The target is a Schlafen AlbA-2 domain-containing protein from unclassified Bacteroidota, and the starting design is a 73-residue minibinder. Every structure and every change in binding here is predicted, not measured.

Target sequence: MIQTRLHRIKRLINEGEHQHLDFKFEISDAAKIARSLVAFANTEGGTLLIGVDDNGSLIGIRSDEEYYMVKRAAQNYCKPEVSFTSKEWTLEGKKILEIKIPVSSKLPHRAPDTQGGYKVFVRAGDQNMLASGIQIKVWKKQQAKEAVQITFNQLVKDLLALIESTPGLSVQEIKARLNLSKYETEELLSDLIVMRVIRMENMGKDYVFHRKE

Starting binder: MKFFLSEDDDLSFAFLTKHKNVYKVYLYRPDGIPILITFFNDDGGDGDDEDDLEEALEELDEFLYYFRKNPRR

Structure prediction before any mutation:
């Protein structure tokens, strides 16, 4: 039974949306597409299938206009520009546009939010979300290519003990427990993440912290 | 002073310096950003050099606990 090289896109559709896969029924808004492009580029890369609805139904695209909208989004609505490759497929008489977005070497990319301001978006599960300020600090420190510095004092000892004994605390909970400013808390957490001593996990509404195993 | 950290997959070696009561440890990683740790001898270094070094190594060992990938089974 030859089920078949042509069904690769169908198998992708059957996976549903996830960390590396997003569906778009149509392209009506270059800014919305730009947010998906930057989210994949800022995280692990991924694939955008255009002509597929949220339920995995094949709707199809009608013209090259969808490709030009993606290209415009990548070039004009992403700062810096996001790279992608594309391929068109025909399934059940319908055209599907496959957009592959590699992980970027030029982090972070920004796209307009609904208010028009340029923000950093990341892929988290099947959603595009705003990046935390801590994640942005981490990328900046990693790109500086300088040693990450820490004074190993009682405050840092208390922070590390807290995260180990009570995994899953939010920034606000850590800040309150240690009586720190927001700035102090975010700087320490970002330094410890760059050191790979702790990790940050996105829980949808909030970010939480665990010891890195 | 230079020494190797055999229990950590992410670390290649460490390099410790002392100036007065300030100790600095440079931790080098083969595929990561180096780490500079600063810590102080709170007693102002009023012990002899061997006691101060031993205390510094104990502080360093406390910090390195957090780098271990697989603590005891």
């Amino acid at each position: 039974m030859i089920q078949t090289r042509l069904h690769r896109i169908k198998r992708l559709i059957n996976e549903g949306e996830h960390q590396h896969l997003d569906f778009k029924f149509e392209i009506s808004d270059a800014a919305k597409i730009a947010r998906s492009l930057v989210a994949f580029a800022n995280t692990e890369g991924g694939t955008l299938l255009i002509g597929v609805d949220d339920n995995g139904s094949l709707i199809g695209i009608r013209s090259d206009e969808e490709y030009y909208m993606v290209k415009r989004a990548a070039q004009n609505y992403c700062k810096p520009e996001v790279s992608f490759t594309s391929k068109e497929w025909t399934l059940e008489g319908k055209k599907i546009l496959e957009i592959k977005i590699p992980v970027s070497s030029k982090l972070p990319h920004r796209a307009p939010d609904t208010q028009g301001g340029y923000k950093v978006f990341v892929r988290a599960g099947d959603q595009n979300m705003l990046a935390s300020g801590i994640q942005i600090k981490v990328w900046k420190k990693q790109q500086a290519k300088e040693a990450v510095q820490i004074t190993f004092n009682q405050l840092v000892k208390d922070l590390l003990a807290l995260i180990e004994s009570t995994p899953g605390l939010s920034v606000q909970e850590i800040k309150a427990r240690l009586n720190l400013s927001k700035y102090e808390t975010e700087e320490l957490l970002s330094d410890l993440i760059v050191m790979r001593v702790i990790r940050m996990e996105n829980m949808g509404k909030d970010y939480v912290f665990h010891r890195k195993e | 002073m230079k020494f190797f950290l055999s229990e950590d997959d992410d670390l290649s070696f460490a390099f410790l310096t002392k100036h007065k009561n300030v100790y600095k440890v440079y931790l080098y990683r083969p595929d990561g950003i180096p780490i500079l740790i600063t810590f102080f001898n709170d007693d102002g270094g009023d012990g002899d050099d061997e006691d101060d070094l031993e205390e510094a190594l104990e502080e360093l060992d406390e910090f390195l606990y957090y780098f271990r990938k697989n603590p005891r089974r």

The binder's third strand lies alongside a target strand, with P34, L36 and T38 making backbone hydrogen bonds to target V148, I150 and F152. Binder I35 and I37, together with F63, Y66 and F67 from the second helix, cover a hydrophobic surface formed by target V148, I150, F152, L160, M195 and V197. Binder E59 and E62 form salt bridges with target K157, as binder D31 does with target R196.

## Variant 1

The prediction for P to A at position 34, D to V at position 43 and N to A at position 70 lists the effect on binding as unfavorable.

In the loop before the third strand, A34 keeps proline's contacts with target A147 and V148. V43 stays off the interface, and A70 reaches target R211. Packing shifts elsewhere, including losses between binder R29 and target M195 and between binder F63 and target I150, which may outweigh the gains. The starting design remains the running best.

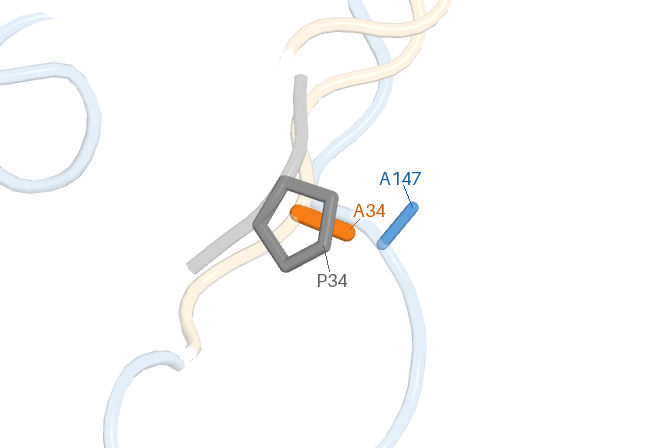
P to A at position 34 near target A147, with the old side chain gray, the new one orange and the target blue. These views use one predicted model apiece and draw its polar contacts as dashes; some don't hold up in repeat predictions, and the text doesn't count them.

## Variant 2

The variant assessed here carries K to R at position 18, P to A at position 34 and Y to H at position 66, and its predicted binding is far weaker than that of the running best.

Beforehand, Y66 rests against target L160 and V197, P34 meets target A147, and K18 has no lasting contact. The variant cannot be placed reliably, so there are no new contacts to explain the decline. It is set aside.

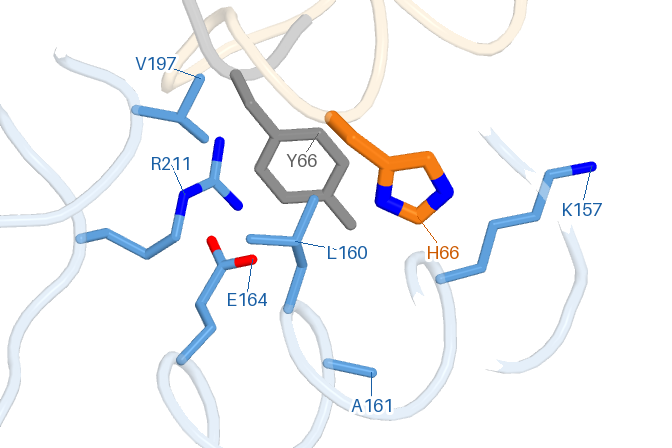
Y to H at position 66, with target L160, E164, V197 and R211.

## Variant 3

The binder is changed by I to V at position 37, A to F at position 56 and Y to H at position 66. Predicted binding is enhanced.

The shorter V37 still meets target I150 from the strand. In the second helix, F56 makes no steady target contact, while H66 keeps target L160 but leaves V197. Binder I33 gains target V194, although F63 loses target I150 and Y65 no longer packs against target E164. Smaller side chains may let the surfaces settle together, but the contacts do not clearly explain the gain. All three substitutions are carried forward.

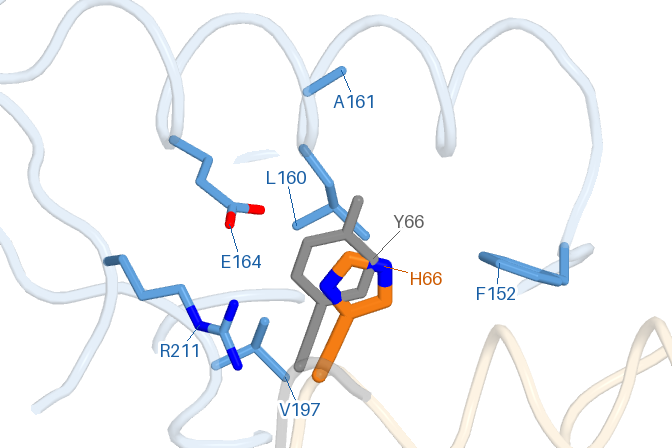
Y to H at position 66 among target F152, L160, V197 and R211.

## Variant 4

For L to F at position 36, F to I at position 40 and E to D at position 59, the computed effect on binding is essentially null.

F36 preserves the strand's backbone bonds and adds contact with target A147. I40 still lies against target T151, and D59 keeps the salt bridge to target K157. Each substitution conserves hydrophobicity or charge, which probably explains the tolerance. None is kept.

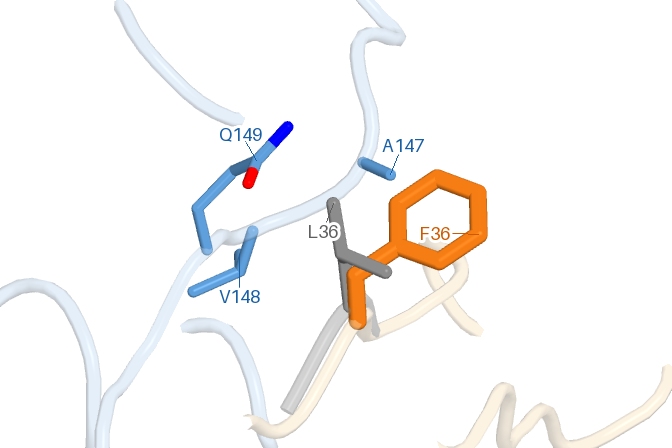
L to F at position 36 beside target A147, V148 and Q149.

## Variant 5

This variant has F to E at position 3, D to V at position 43 and Y to N at position 65, and its predicted binding is stronger than that of the running best.

N65 retains the backbone hydrogen bond to target R211, so that contact does not appear to need an aromatic ring. Neither E3 in the first helix nor V43 in a loop steadily touches the target. The contacts leave the improvement unexplained. This variant becomes the running best.

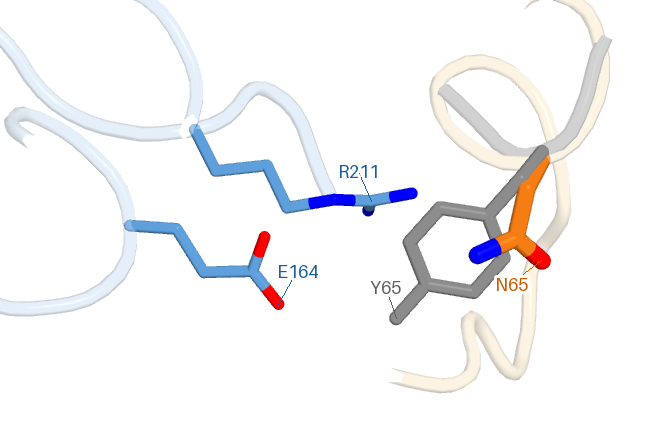
Y to N at position 65 near target E164 and R211.

## Variant 6

The binder receives F to L at position 4, P to A at position 34 and K to D at position 69. What follows is a predicted impairment of binding.

L4 is off the interface, and A34 again keeps proline's contacts. D69 brings a negative charge to the edge of target E213, where repulsion is plausible. Binder I35 also loses target V148, and H66 loses a backbone hydrogen bond that it makes to target R211 in the running best. The substitutions are dropped.

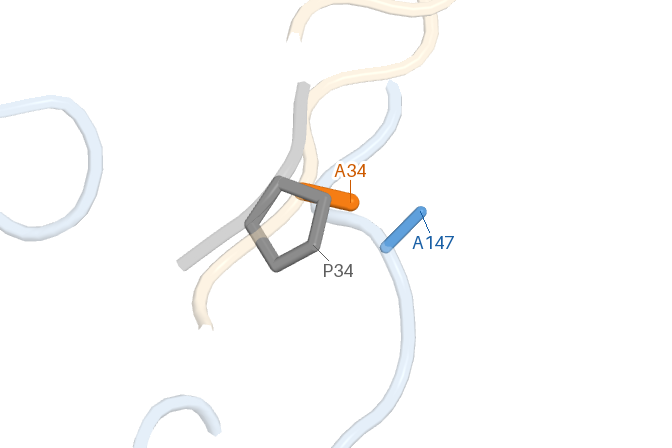
P to A at position 34 next to target A147.

## Variant 7

The prediction for Y to W at position 26, I to L at position 35 and E to L at position 62 gives an unfavorable effect on binding.

On the second strand, W26 meets target A147 as tyrosine does. L35 holds target M195 but not V148, suggesting that isoleucine's branching fits better between them. L62 still lies against target F152 and K157 but cannot form the salt bridge. Either loss could contribute, as could loosened contacts at binder H66 and F67. The running best stands.

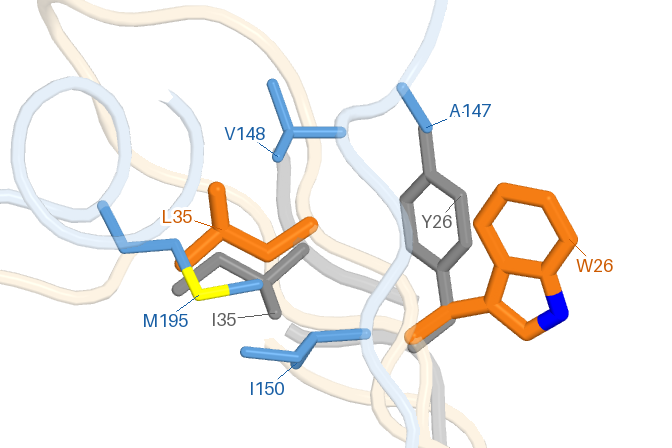
I to L at position 35 and Y to W at position 26, with target A147, V148, I150 and M195.

## Variant 8

Under assessment is M to N at position 1 with D to N at position 31 and P to A at position 34, and modelled binding is on par with that of the running best.

N1 has no stable target contact. N31 trades the salt bridge with target R196 for a backbone hydrogen bond, so that charge pair looks dispensable. A34 keeps its contacts, and binder F63 regains target I150. Alanine at position 34 evidently need not bring a net penalty. Nothing is carried forward.

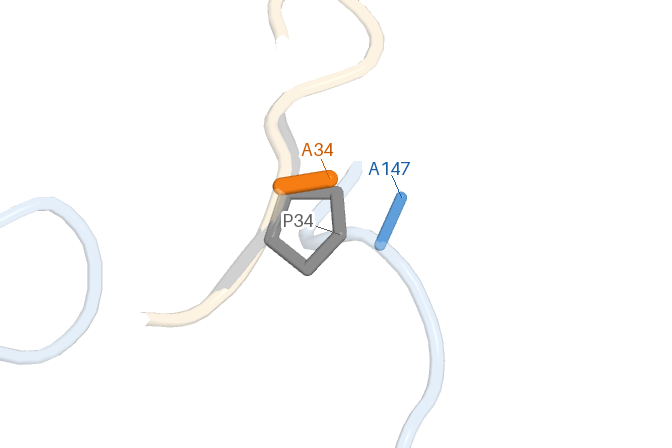
P to A at position 34, shown with target A147.

## Variant 9

The binder is changed by R to N at position 29, I to L at position 35 and T to G at position 38. Predicted binding is severely impaired.

No dependable placement emerges. In the running best, R29 hydrogen-bonds to the backbone of target M195, I35 spans target V148 and M195, and T38 pairs with the backbone of target I150 and F152. Glycine is flexible and a poor strand former, so it may loosen that pairing, while asparagine may lack arginine's reach. The variant is discarded.

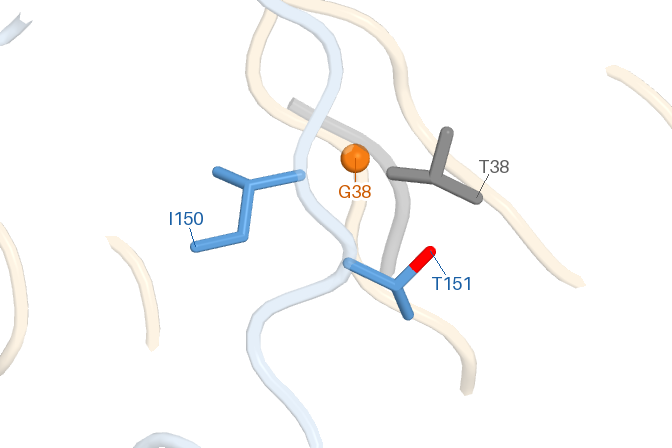
T to G at position 38 opposite target I150 and T151.

## Variant 10

For L to D at position 36, F to N at position 39 and F to W at position 67, the computed effect on binding is strongly unfavorable.

The bound arrangement is uncertain, leaving only the old contacts as a guide. L36 pairs with the target strand and rests on Q149, while F39 covers target F152. Short polar residues probably weaken both the strand and its packing. Tryptophan may also crowd the site F67 fills against target M195 and V197. The running best is unchanged.

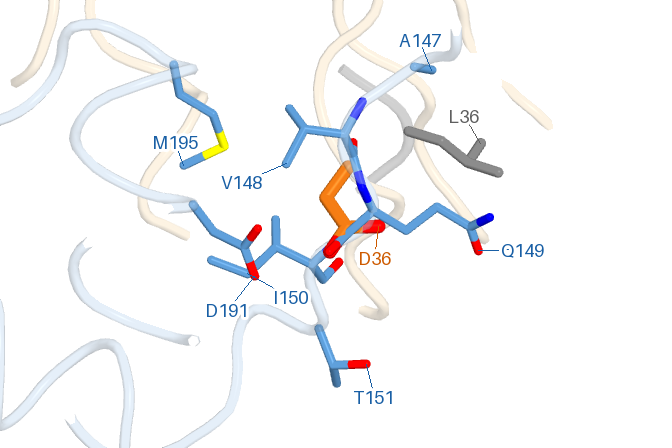
L to D at position 36, overlaid on the earlier design's pose, with target V148, Q149 and I150.

## Variant 11

Here the variant carries Y to W at position 26, E to A at position 59 and E to K at position 62, and its expected binding is far weaker than that of the running best.

The glutamates that pair with target K157 are gone, and one is replaced by a like charge. Lost attraction and added repulsion are a likely cause, though the variant has no reliable pose to confirm it. W26, at the position facing target A147, cannot be excluded. None is retained.

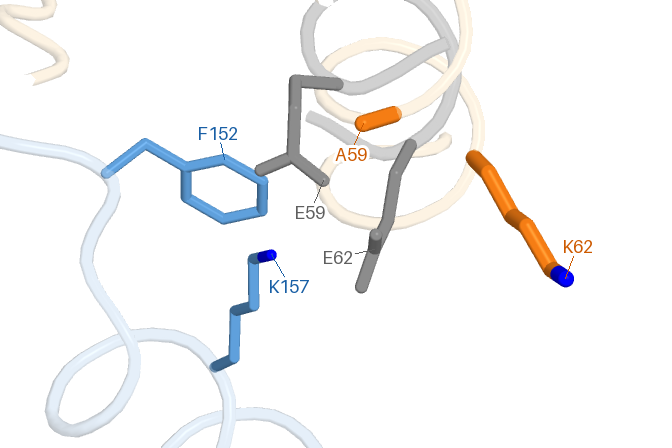
E to K at position 62 and E to A at position 59, laid onto the earlier design's pose, with target F152 and K157.

## Variant 12

The binder takes R to V at position 29, F to L at position 63 and P to D at position 71. A large predicted loss of binding follows.

V29 still touches target R196, but its side chain cannot hydrogen-bond to the backbone of target M195. L63 keeps target F152, although binder H66 loses it, and D71 gives up proline's contact with target R211. Any relief from removing a positive charge beside target R196 appears to be outweighed. The running best stays.

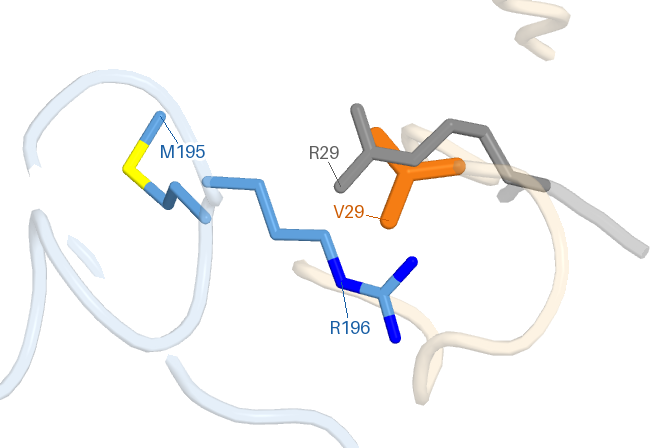
R to V at position 29 beside target M195 and R196.

## Variant 13

The prediction for I to L at position 33, V to E at position 37 and F to W at position 39 lists the effect on binding as highly unfavorable.

The variant finds no trustworthy position. Originally, I33 contacts target Q142, A147 and V194, V37 meets target I150, and F39 meets target F152. Burying glutamate against an isoleucine would be costly, and the larger W39 may add crowding. These substitutions are left behind.

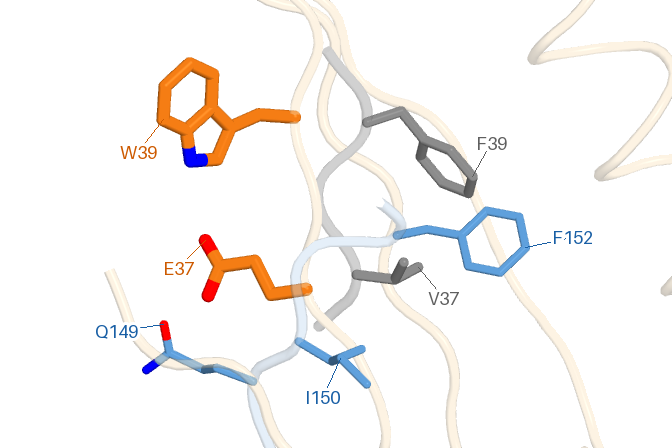
F to W at position 39 and V to E at position 37, superimposed on the earlier design's pose, with target Q149, I150 and F152.

## Variant 14

This variant combines F to W at position 40, E to I at position 59 and F to Y at position 67, and its modelled binding is much weaker than that of the running best.

Its placement is unresolved. I59 cannot keep the salt bridge to target K157, Y67 adds a hydroxyl where phenylalanine meets nonpolar target M195 and V197, and W40 adds bulk by target T151. Any of these could hurt, and none is kept.

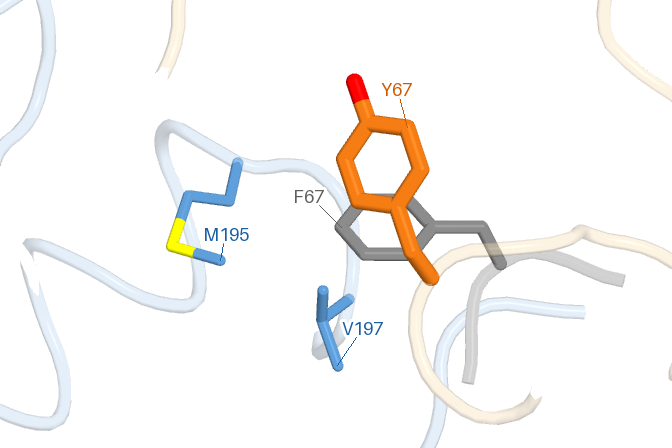
F to Y at position 67 with target M195 and V197.

## Variant 15

The binder is changed by R to K at position 29, V to F at position 37 and F to A at position 40. Predicted binding falls sharply.

K29 keeps the charge but only grazes target M195 and R196, losing the hydrogen bond. F37 contacts target F152 instead of I150, while binder F39 and H66 lose F152, suggesting that the new ring displaces its neighbors. A40 no longer reaches target T151. The running best holds.

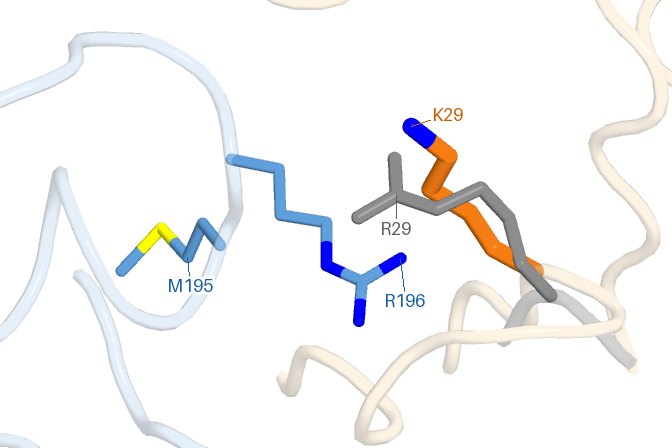
R to K at position 29 near target M195 and R196.

## Variant 16

For F to L at position 40, E to F at position 62 and R to Y at position 73, the computed effect on binding is strongly unfavorable.

L40 keeps target T151, and terminal Y73 makes no lasting contact. F62 lies against target F152 and K157 without the salt bridge. Binder Y26, I35 and H66 lose target A147, V148 and F152, respectively. Replacing the acid with a bulky ring may unsettle the wider interface. The variant is not adopted.

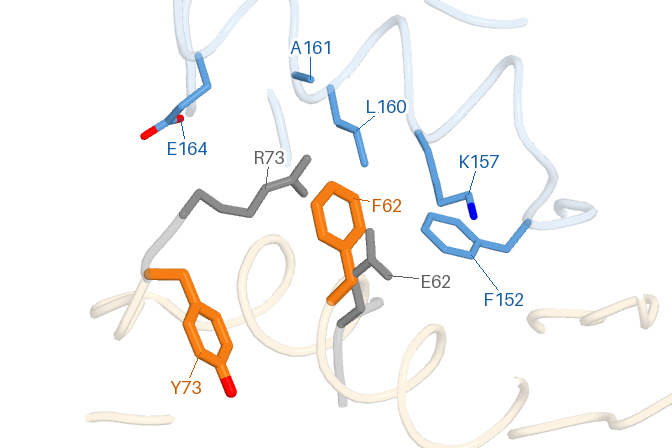
E to F at position 62 and R to Y at position 73, with target F152, K157, L160 and E164.

## The resulting design

The overall best is variant 5, with a confidently modelled interface and far stronger predicted binding than the start. It carries I to V at position 37, A to F at position 56 and Y to H at position 66 from variant 3, plus F to E at position 3, D to V at position 43 and Y to N at position 65.

Final binder: MKEFLSEDDDLSFAFLTKHKNVYKVYLYRPDGIPILVTFFNDVGGDGDDEDDLEEFLEELDEFLNHFRKNPRR

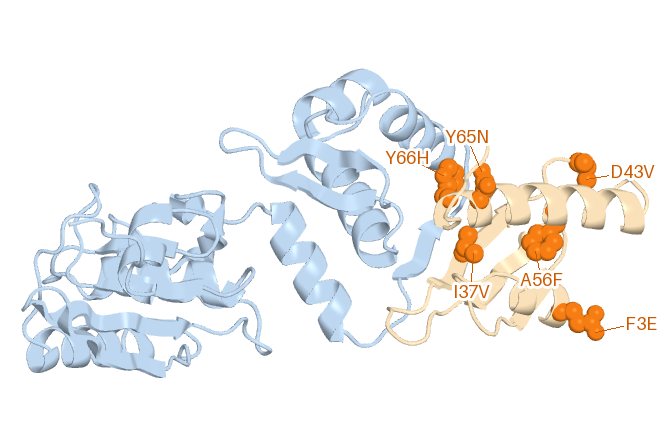
The whole final complex, with the target pale blue, the binder pale orange and side chains that differ from the start as orange spheres.

## What the target wants

Because substitutions always come in groups, preferences at single positions are inferences. The predictions favor a binder strand paired with target V148 through F152, with isoleucine at position 35, a compact hydrophobic residue at 37, strand-forming threonine at 38 and phenylalanine at 39. Positions 36 and 40 accept some hydrophobic exchange. In the preceding loop, they favor arginine at 29 to reach the backbone of target M195, while the charge at 31 seems optional.

On the binder's second helix, they favor acids at 59 and 62 facing target K157, and phenylalanines at 63 and 67 over target F152, M195 and V197. Asparagine at 65 and histidine at 66 fit well. They disfavor variants that put glycine, acids or asparagine in the pairing strand, enlarge positions 37 or 67, replace R29, or remove an acid beside target K157.